Designing an antibody Fv against a Priestia koreensis hydrolase-fold protein

How does an antibody grip a surface where greasy and polar groups lie side by side? This largely helical site, on an alpha/beta hydrolase-fold protein from Priestia koreensis, mixes aromatic and aliphatic side chains with serines, glutamines and a glutamate. Covering nonpolar groups is generally favorable, but a polar group stripped of water needs a new hydrogen-bond partner.

Target sequence: MQSDTAMAGSSSGGVISTYAMCRYPSIFTRVAALSNAYWLCQQEIETLLEESDLSDVKRFYFDVGTNEQTATFGSDVYLHSNRSVKELLDRTDVPHRFDIIEDAVHNEIAWRERFPAILRYLYEK

Starting Fv: VH: QVQLQESGPGLVAPSQSLSITCTVSGFSSTVYNDNWVRQPPGKGLEWLGMINMFGITYYNSALKSRLSISKDNSKSQVFLKMNSLHTDDTARYYCARLGDELMTYWGQGTTLTVSS VL: DIVLTQSPASLSASVGETVTITCRASGNIGSNLAWYQQKQGKSPQLLVYSASNLADGVPSRFSGSGSGTQYSLKINSLQPEDFGSYYCQHISYSSSTFGGGTKLEIK

In silico complex, binder last:
Amino acid sequence: MQSDTAMAGSSSGGVISTYAMCRYPSIFTRVAALSNAYWLCQQEIETLLEESDLSDVKRFYFDVGTNEQTATFGSDVYLHSNRSVKELLDRTDVPHRFDIIEDAVHNEIAWRERFPAILRYLYEK
Amino acid sequence: QVQLQESGPGLVAPSQSLSITCTVSGFSSTVYNDNWVRQPPGKGLEWLGMINMFGITYYNSALKSRLSISKDNSKSQVFLKMNSLHTDDTARYYCARLGDELMTYWGQGTTLTVSS
Amino acid sequence: DIVLTQSPASLSASVGETVTITCRASGNIGSNLAWYQQKQGKSPQLLVYSASNLADGVPSRFSGSGSGTQYSLKINSLQPEDFGSYYCQHISYSSSTFGGGTKLEIK
């Protein structure tokens, strides 16, 4: 039995949202993870993605901005971490979309501005 | 303000065990890694290990047989235990927290002297 | 395990000079390298993160560079307050390591 429930988060909340998708894929079938701090637990989150049965997941959106350094660090750490997850997911059947958001910074205003388009993706046919 | 403070025994005899507590305040995120680092007098920094958001621990491979890191989230505390102490374990011991940033929050450190 | 080889181990220079400290990694670390300054008796302080980005409040006379396995910290126009020890650090999801340190003495 599958739910149509969406979950979304940014930064560390993006990590938590990705985790929730892996643990409860029949409930959180549509997930958005923005500007994700996967580097904090890279191996664990990637192992979870590889080993989980994600066949109930309908849409997984995730992204990273090119100017994440307004959260005190440069985008290279965030970009590398999220690209690694993309390369992993490209080897799976999980429906996913990964965006690199030019000039996007690490803050709530930037995330709120792009969220309506992300919701449309999560629920499009 | 984020503050980390180490507390430990100060002086311990060889072959005994060390237990140090790091107490964290002012940090609002639930996703972070806690690290232990030591510095012998006049020498460089040495990473000992970490505990991540999943409670999984990783250790310096040269020391891992003697180390144990744990935490109590309800008290905002991280613990370092080290067994079978040698005089070479004399050092200042730091805890450090890495959140959405690289390692940017350090305690003042606490000194351990291992001596008869 | 990544090993960081930092050089030189000690360095003596005059105020106004430019110095460069190097850090070599035993494998590609993808620019996931930080530089720290440590004054005697104090905790380390972040100078540079992600190889080339200055931490908040760090003077622009400091700069980091490098990629792959080779990294450098450059200090232009040394000031008296720049003496102390400098460490490179690599951190990953499962480990961290520090370079051996460079003690910078100002003549």
């Amino acid at each position: 039995m599958q739910s149509d429930t969406a979950m979304a988060g940014s930064s560390s909340g993006g990590v938590i949202s990705t985790y929730a998708m892996c643990r409860y894929p029949s409930i959180f079938t549509r997930v958005a993870a923005l500007s994700n701090a996967y580097w904090l637990c890279q191996q664990e989150i990637e192992t979870l993605l590889e080993e989980s049965d994600l066949s109930d997941v309908k849409r997984f959106y995730f992204d990273v901005g090119t100017n994440e350094q307004t959260a005190t660090f440069g985008s290279d750490v965030y970009l590398h971490s999220n690209r690694s997850v993309k390369e992993l997911l490209d080897r799976t059947d999980v429906p996913h979309r990964f965006d690199i958001i030019e000039d996007a910074v690490h803050n709530e205003i930037a995330w709120r501005e792009r969220f309506p388009a992300i919701l449309r993706y999560l629920y499009e046919k | 303000q984020v503050q980390l403070q180490e507390s430990g025994p100060g002086l311990v005899a060889p072959s005994q065990s060390l237990s140090i507590t790091c107490t964290v305040s002012g940090f609002s995120s639930t996703v972070y890694n806690d690290n232990w680092v030591r510095q012998p007098p006049g020498k460089g920094l040495e990473w000992l290990g970490m505990i991540n958001m999943f409670g999984i621990t990783y250790y310096n491979s040269a020391l891992k047989s003697r180390l144990s890191i744990s935490k109590d989230n309800s008290k905002s505390q991280v613990f370092l235990k080290m067994n079978s102490l040698h005089t070479d374990d004399t050092a200042r011991y730091y805890c450090a927290r890495l959140g959405d940033e690289l390692m940017t929050y350090w305690g003042q450190g606490t000194t351990l002297t291992v001596s008869s | 395990d990544i090993v960081l080889t930092q050089s030189p181990a000690s360095l003596s220079a005059s105020v106004g000079e430019t110095v460069t400290i190097t850090c070599r990694a035993s494998g590609n670390i993808g620019s996931n390298l930080a530089w720290y300054q440590q004054k005697q008796g104090k905790s380390p302080q972040l100078l540079v993160y992600s190889a080339s980005n200055l931490a908040d409040g760090v003077p622009s006379r400091f700069s980091g560079s490098g990629s792959g396995t080779q990294y450098s910290l450059k200090i232009n126009s040394l000031q008296p307050e720049d003496f102390g020890s400098y460490y490179c650090q690599h951190i990953s999801y499962s480990s961290s390591t520090f370079g051996g340190g460079t003690k910078l003495e100002i003549k």

Binder residues carry H: for the heavy chain or L: for the light chain, and residues without a prefix belong to the target. Numbering runs sequentially along each chain and follows no antibody scheme. Nothing here is measured experimentally; structures and binding effects alike are computational predictions. Each trial alters the best design so far, called the reference, and is compared with it.

Trial 1. Q: Should I prioritize H:I56V, H:L98I and L:Y49Q when choosing which binders to make? A: Yes, predicted binding rises. In the light-chain framework, L:Y49 only grazes T72, whereas glutamine lies against A71 and hydrogen-bonds to the backbone of T70, A71 and T72. An amide can both donate and accept hydrogen bonds, which plausibly suits exposed backbone. In CDR-H3, H:L98I trades contact with L40 for T72, while the smaller H:V56 in CDR-H2 still rests on E44. No change is tested alone, so the credit cannot be divided. All three enter the reference.

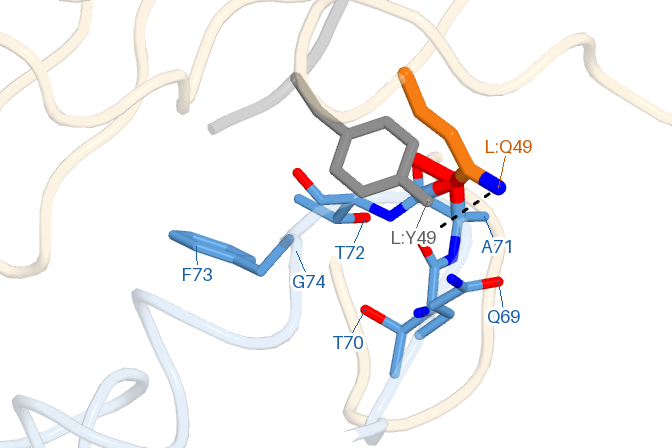
L:Y49Q beside target residues Q69 to G74, with the old side chain gray, the new one orange and the target's residues blue. The close-ups each come from a single predicted structure, whose polar contacts are dashed; the text follows the consensus of the predictions, so the two can differ.

Trial 2. Q: Do H:G99K, H:D100L and L:Y93D give better affinity than the reference has? A: No, predicted affinity is far poorer, and the variant has no reliable placement on the target. In the reference, H:G99 of CDR-H3 skims W39 and L40, H:D100 hydrogen-bonds to S11 and S12, and L:Y93 of CDR-L3 lies against Q42 and Q43. A leucine side chain cannot bond to the serines, and the new charges may be hard to accommodate, so any of the changes could be responsible.

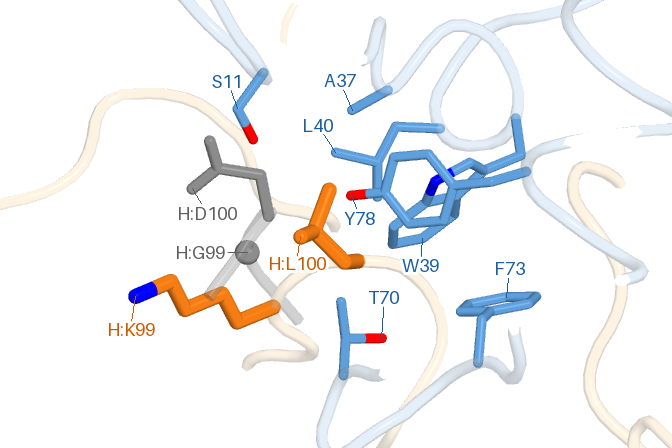
H:D100L and H:G99K laid onto the reference pose, near S11, W39, L40 and Y78.

Trial 3. Q: Is binding lost with H:N52L, H:F54H and H:M103R? A: Yes, predicted binding declines steeply, leaving the new contacts uncertain. In CDR-H2, leucine removes the amide through which H:N52 bonds to E44, and histidine puts a more polar ring where H:F54 meets Y19, C41 and E44. H:M103 in CDR-H3 only brushes A71 and T72. Disruption around E44 is a reasonable explanation, though the arginine may also contribute.

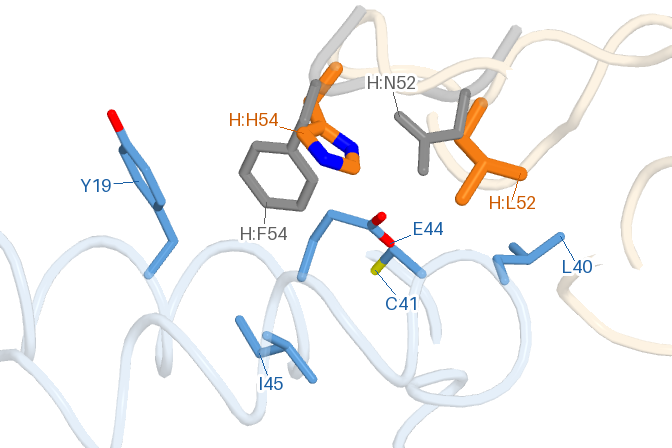
H:F54H and H:N52L laid onto the reference pose, near Y19, C41 and E44.

Trial 4. Q: Should I prioritize H:S29N, L:N32M and L:Y93S? A: There is no particular reason to; predicted binding is about unchanged. Methionine in CDR-L1 keeps the contact with F73 and adds V77, while L:Y93S gives up packing on Q42 and Q43 for glancing contacts. H:S29N in CDR-H1 loses a faint touch on S12. Elsewhere, H:E101 meets the target's H106 and L:N53 bonds to Q69. Gains and losses may cancel, and the reference stays.

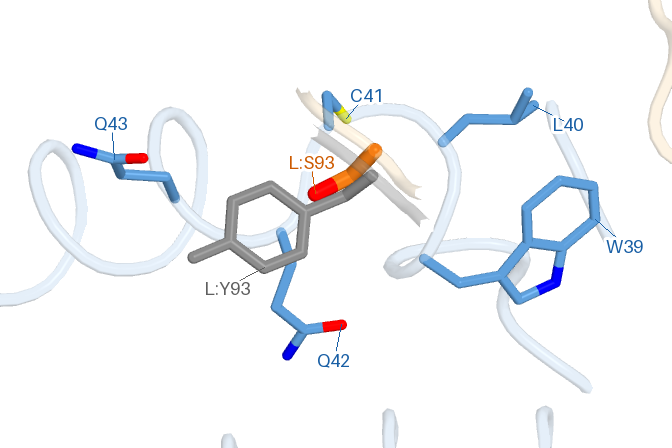
L:Y93S beside the target stretch from W39 to Q43.

Trial 5. Q: Does H:F54K give better affinity than the reference has? A: No, computed affinity is much poorer, and no dependable binding arrangement emerges. Here a single change is responsible. The phenylalanine ring covers Y19, C41 and E44. Lysine might seem a natural partner for the glutamate, but the result suggests that this spot needs a broad nonpolar face more than an opposite charge.

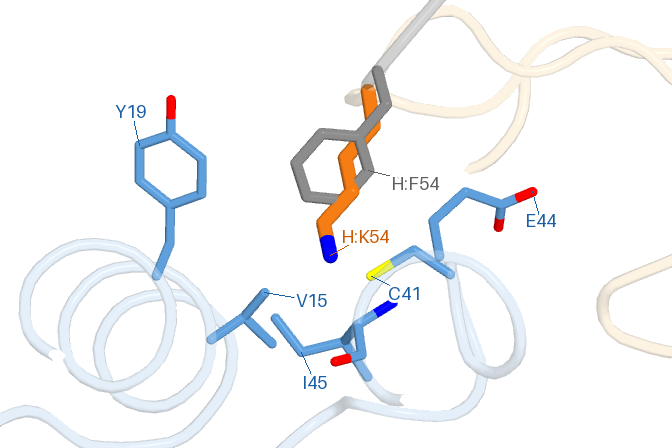
H:F54K laid onto the reference pose, among V15, Y19, C41 and E44.

Trial 6. Q: Is binding lost with H:V56I and H:G99L? A: Yes, modelled binding drops sharply, and the variant cannot be placed with confidence. H:V56I merely restores the isoleucine that sits against E44 in the starting design, so suspicion falls on H:G99L. Glycine lies close to W39 and L40, and a leucine could crowd them or distort CDR-H3.

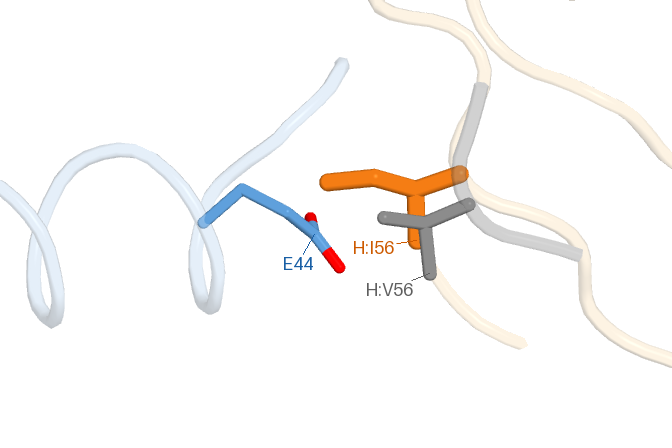
H:V56I laid onto the reference pose, next to E44.

Trial 7. Q: Should I prioritize H:N33R and H:T104G? A: No, deprioritize them; predicted binding falls a long way, with no trustworthy pose. H:N33 in CDR-H1 hydrogen-bonds to the backbone of L40, a geometry that the much longer arginine probably cannot reproduce. H:T104 hardly reaches T72, but glycine there could loosen the base of CDR-H3. The two effects cannot be separated.

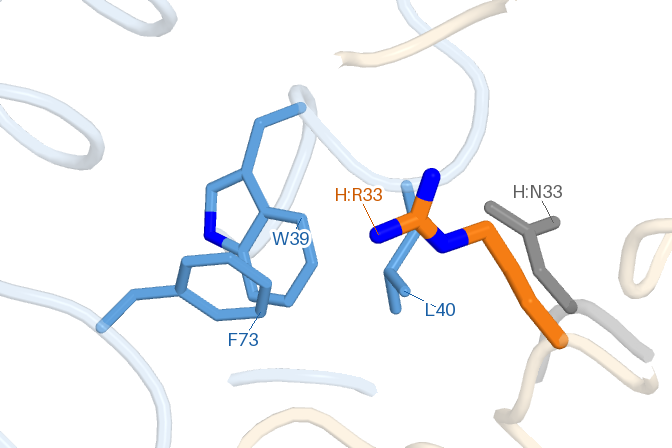
H:N33R with W39, L40 and F73.

Trial 8. Q: Do H:V31A and L:S94T give better affinity than the reference has? A: Yes, predicted affinity is better. Alanine in CDR-H1 keeps the contact with S12 but lets go of I16 and L40, and H:M53 now reaches L40. In CDR-L3, threonine settles against Q43 where serine has no lasting contact, and L:Y93 exchanges Q43 for W39. L:N53 also gains a hydrogen bond to Q69. These small adjustments in size may let neighboring residues fit better. Both changes are carried forward.

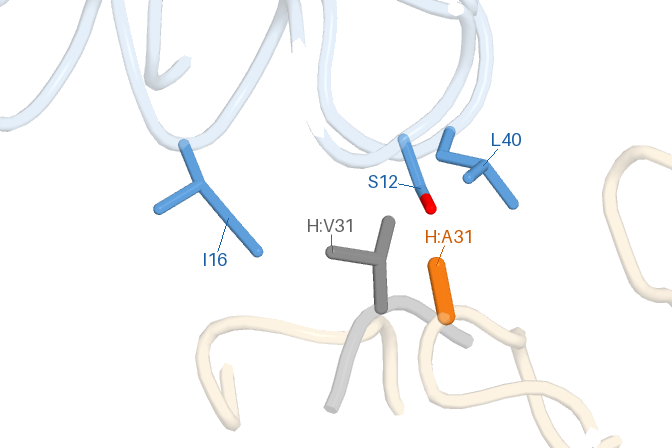
H:V31A with S12, I16 and L40.

Trial 9. Q: Is binding lost with H:Y58F? A: Yes, predicted binding declines. This CDR-H2 tyrosine both leans on E44 and hydrogen-bonds to it, whereas phenylalanine scarcely touches it. The contact between L:T94 and Q43 disappears too. Since only a hydroxyl is removed, its bond to the glutamate is probably what matters.

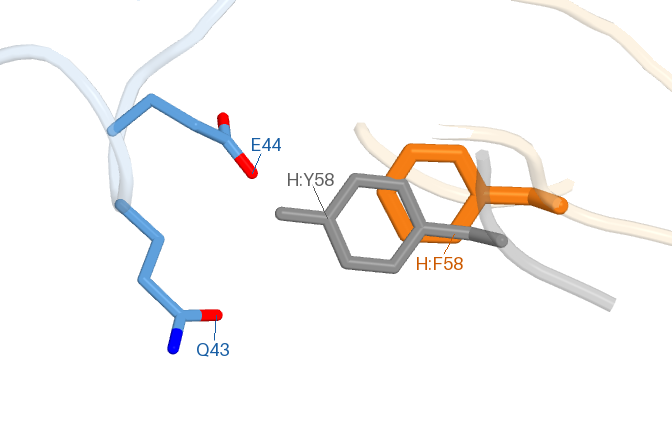
H:Y58F beside Q43 and E44.

Trial 10. Q: Should I prioritize H:Y32N, H:N52D and H:G99A? A: No, expected binding falls heavily, and the pose is unresolved. Aspartate replaces H:N52, a hydrogen-bond donor to E44, with a charge likely to repel it. The backbone of H:G99 bonds to T72 in the current reference, and even a methyl group might disturb that. H:Y32 in CDR-H1 only skims L40, though its ring may support the loop. Each is a possible cause.

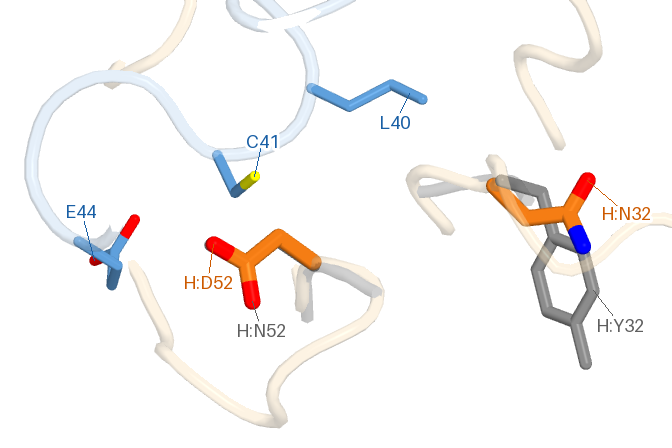
H:N52D and H:Y32N laid onto the reference pose, near L40, C41 and E44.

Trial 11. Q: Do L:N32R and L:Y93F give better affinity than the reference has? A: No, predicted affinity is poorer. Arginine presses against V77, where asparagine only brushes F73 and V77. Phenylalanine retains W39 and Q42 and adds H80 and S81. These contacts do not explain the decline, a reminder that touching more of the target need not help.

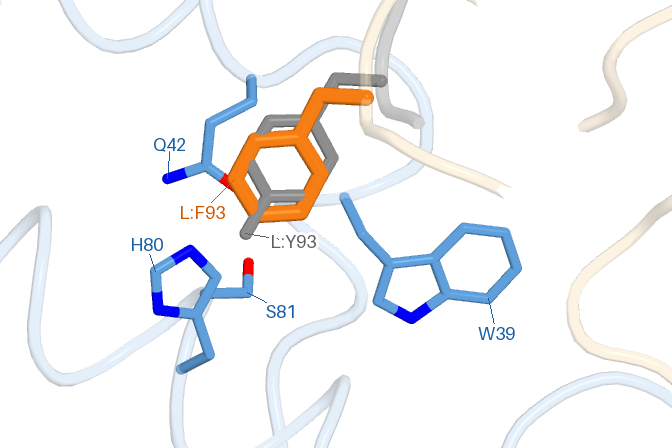
L:Y93F among W39, Q42, H80 and S81.

Trial 12. Q: Is binding lost with H:N52S and L:S31D? A: Yes, computed binding declines greatly, and no convincing complex forms. Serine is polar but may be too short to replace the bond from H:N52 to E44. L:S31 in CDR-L1 has no stable target contact, making the heavy-chain change the likelier cause, although the added negative charge cannot be ruled out.

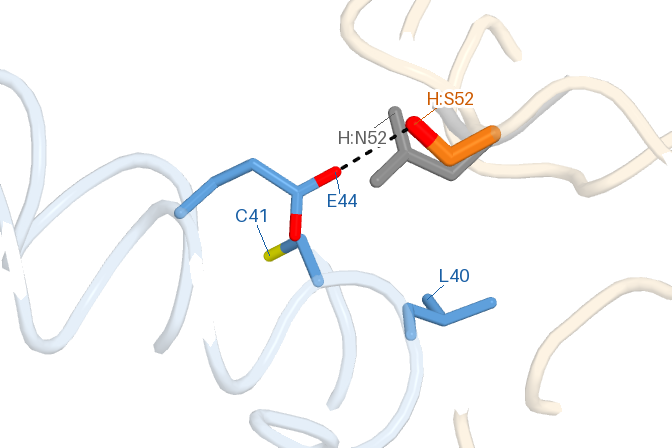
H:N52S with L40, C41 and E44.

Trial 13. Q: Should I prioritize L:N32R on its own? A: Yes, predicted binding rises. The arginine merely grazes H80, in place of light touches on F73 and V77, but the binder shifts on the target. H:L102 gains packing against W39 and Q69, and H:F54 reaches V15, while H:I98 leaves T72 and H:D100 loses its bonds to S12. The benefit seems to come indirectly, through this reseating. The comparison also points to L:Y93F as the liability in trial 11, at least alongside arginine. L:N32R joins the reference.

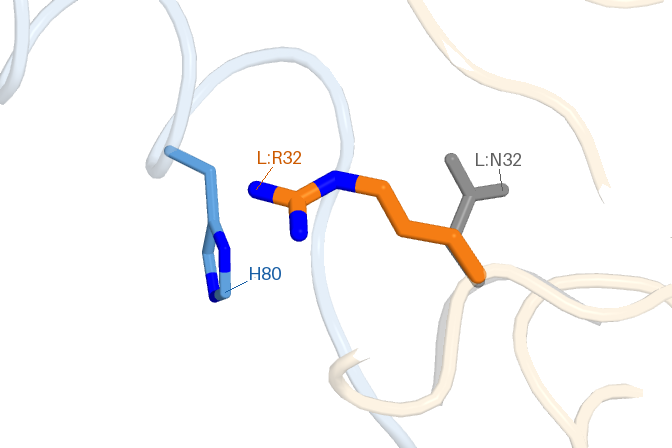
L:N32R near the target's H80, with the earlier binder laid onto the new pose.

Trial 14. Q: Does H:Y32F give better affinity than the reference has? A: No, modelled affinity is poorer. Both rings make only marginal contact with L40, so the contacts offer no explanation. The hydroxyl may help by interacting with water or steadying CDR-H1.

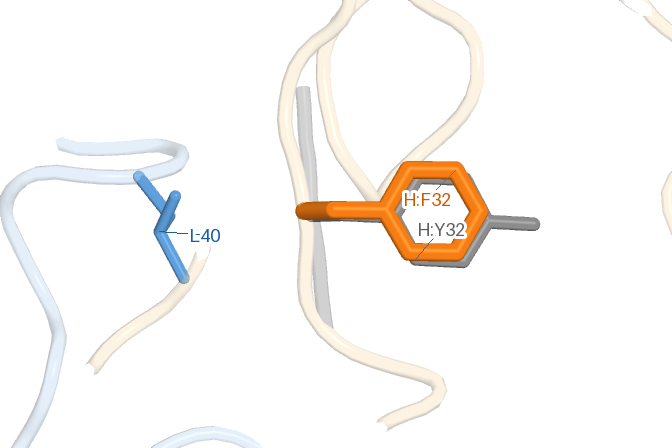
H:Y32F next to the target's L40.

Trial 15. Q: Is binding lost with H:Y58T, H:I98V and L:S50D? A: Yes, predicted binding declines severely. The short threonine loses the tyrosine's bond to E44. H:V98 keeps W39 and adds T72, and in CDR-L2, L:S50D trades a faint touch on V77 for packing on F73 and a bond to the G74 backbone. The binder shifts, restoring the bonds from H:D100 to S12 but losing the packing of H:N33 on L40, H:F54 on V15 and H:L102 on W39. Losing the E44 bond plausibly hurts, as in trial 9, but may not account for the whole drop.

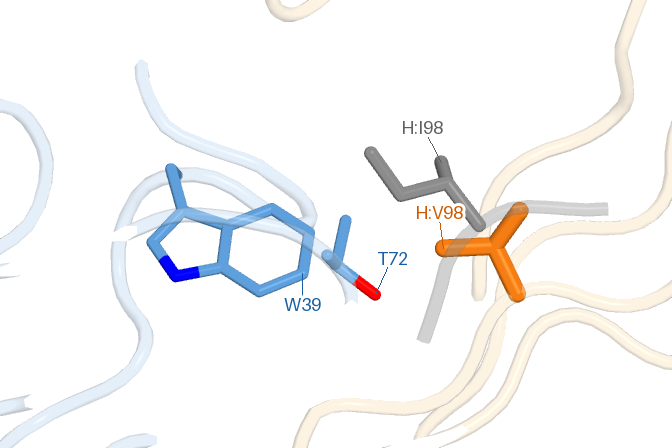
H:I98V with W39 and T72.

The best design overall is the one from trial 13, carrying H:V31A, H:I56V, H:L98I, L:N32R, L:Y49Q and L:S94T. It is predicted to bind far better than the starting Fv, and its interface is modelled with confidence.

Final Fv: VH: QVQLQESGPGLVAPSQSLSITCTVSGFSSTAYNDNWVRQPPGKGLEWLGMINMFGVTYYNSALKSRLSISKDNSKSQVFLKMNSLHTDDTARYYCARIGDELMTYWGQGTTLTVSS VL: DIVLTQSPASLSASVGETVTITCRASGNIGSRLAWYQQKQGKSPQLLVQSASNLADGVPSRFSGSGSGTQYSLKINSLQPEDFGSYYCQHISYTSSTFGGGTKLEIK

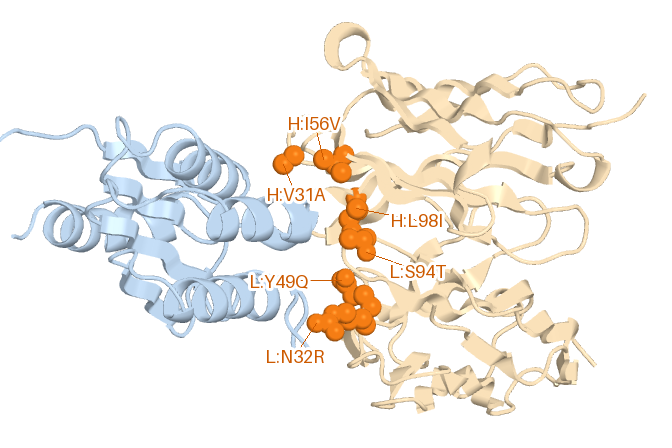
The whole final complex, with the target pale blue, the binder pale orange and the side chains that differ from the start as orange spheres.

What does this target want from a binder? The predictions favor a CDR-H2 that offers E44 neutral hydrogen-bond donors, H:N52 and H:Y58, with H:V56 alongside, while the nonpolar H:M53 and H:F54 cover V15 and C41. In CDR-H1, they favor a small H:A31 against S12 and the short amide of H:N33 at the L40 backbone. The preferred CDR-H3 keeps glycine at H:G99, a polar H:D100 bonding to S11 and Y78, and aliphatic H:I98 and H:L102 against W39. In the light chain, L:Y93 lies on W39 and Q42, L:N53 bonds to the F73 backbone, and L:R32 is favored despite little direct contact. Like H:A31, H:V56 and H:I98, the polar L:Q49 and L:T94 are supported only as parts of combined changes.

The predictions argue against putting lysine at H:F54 or removing the hydroxyl from H:Y32, H:Y58 or L:Y93. They also discourage replacing H:N52 or enlarging H:G99, since every such variant fares far worse, though always in the company of other changes.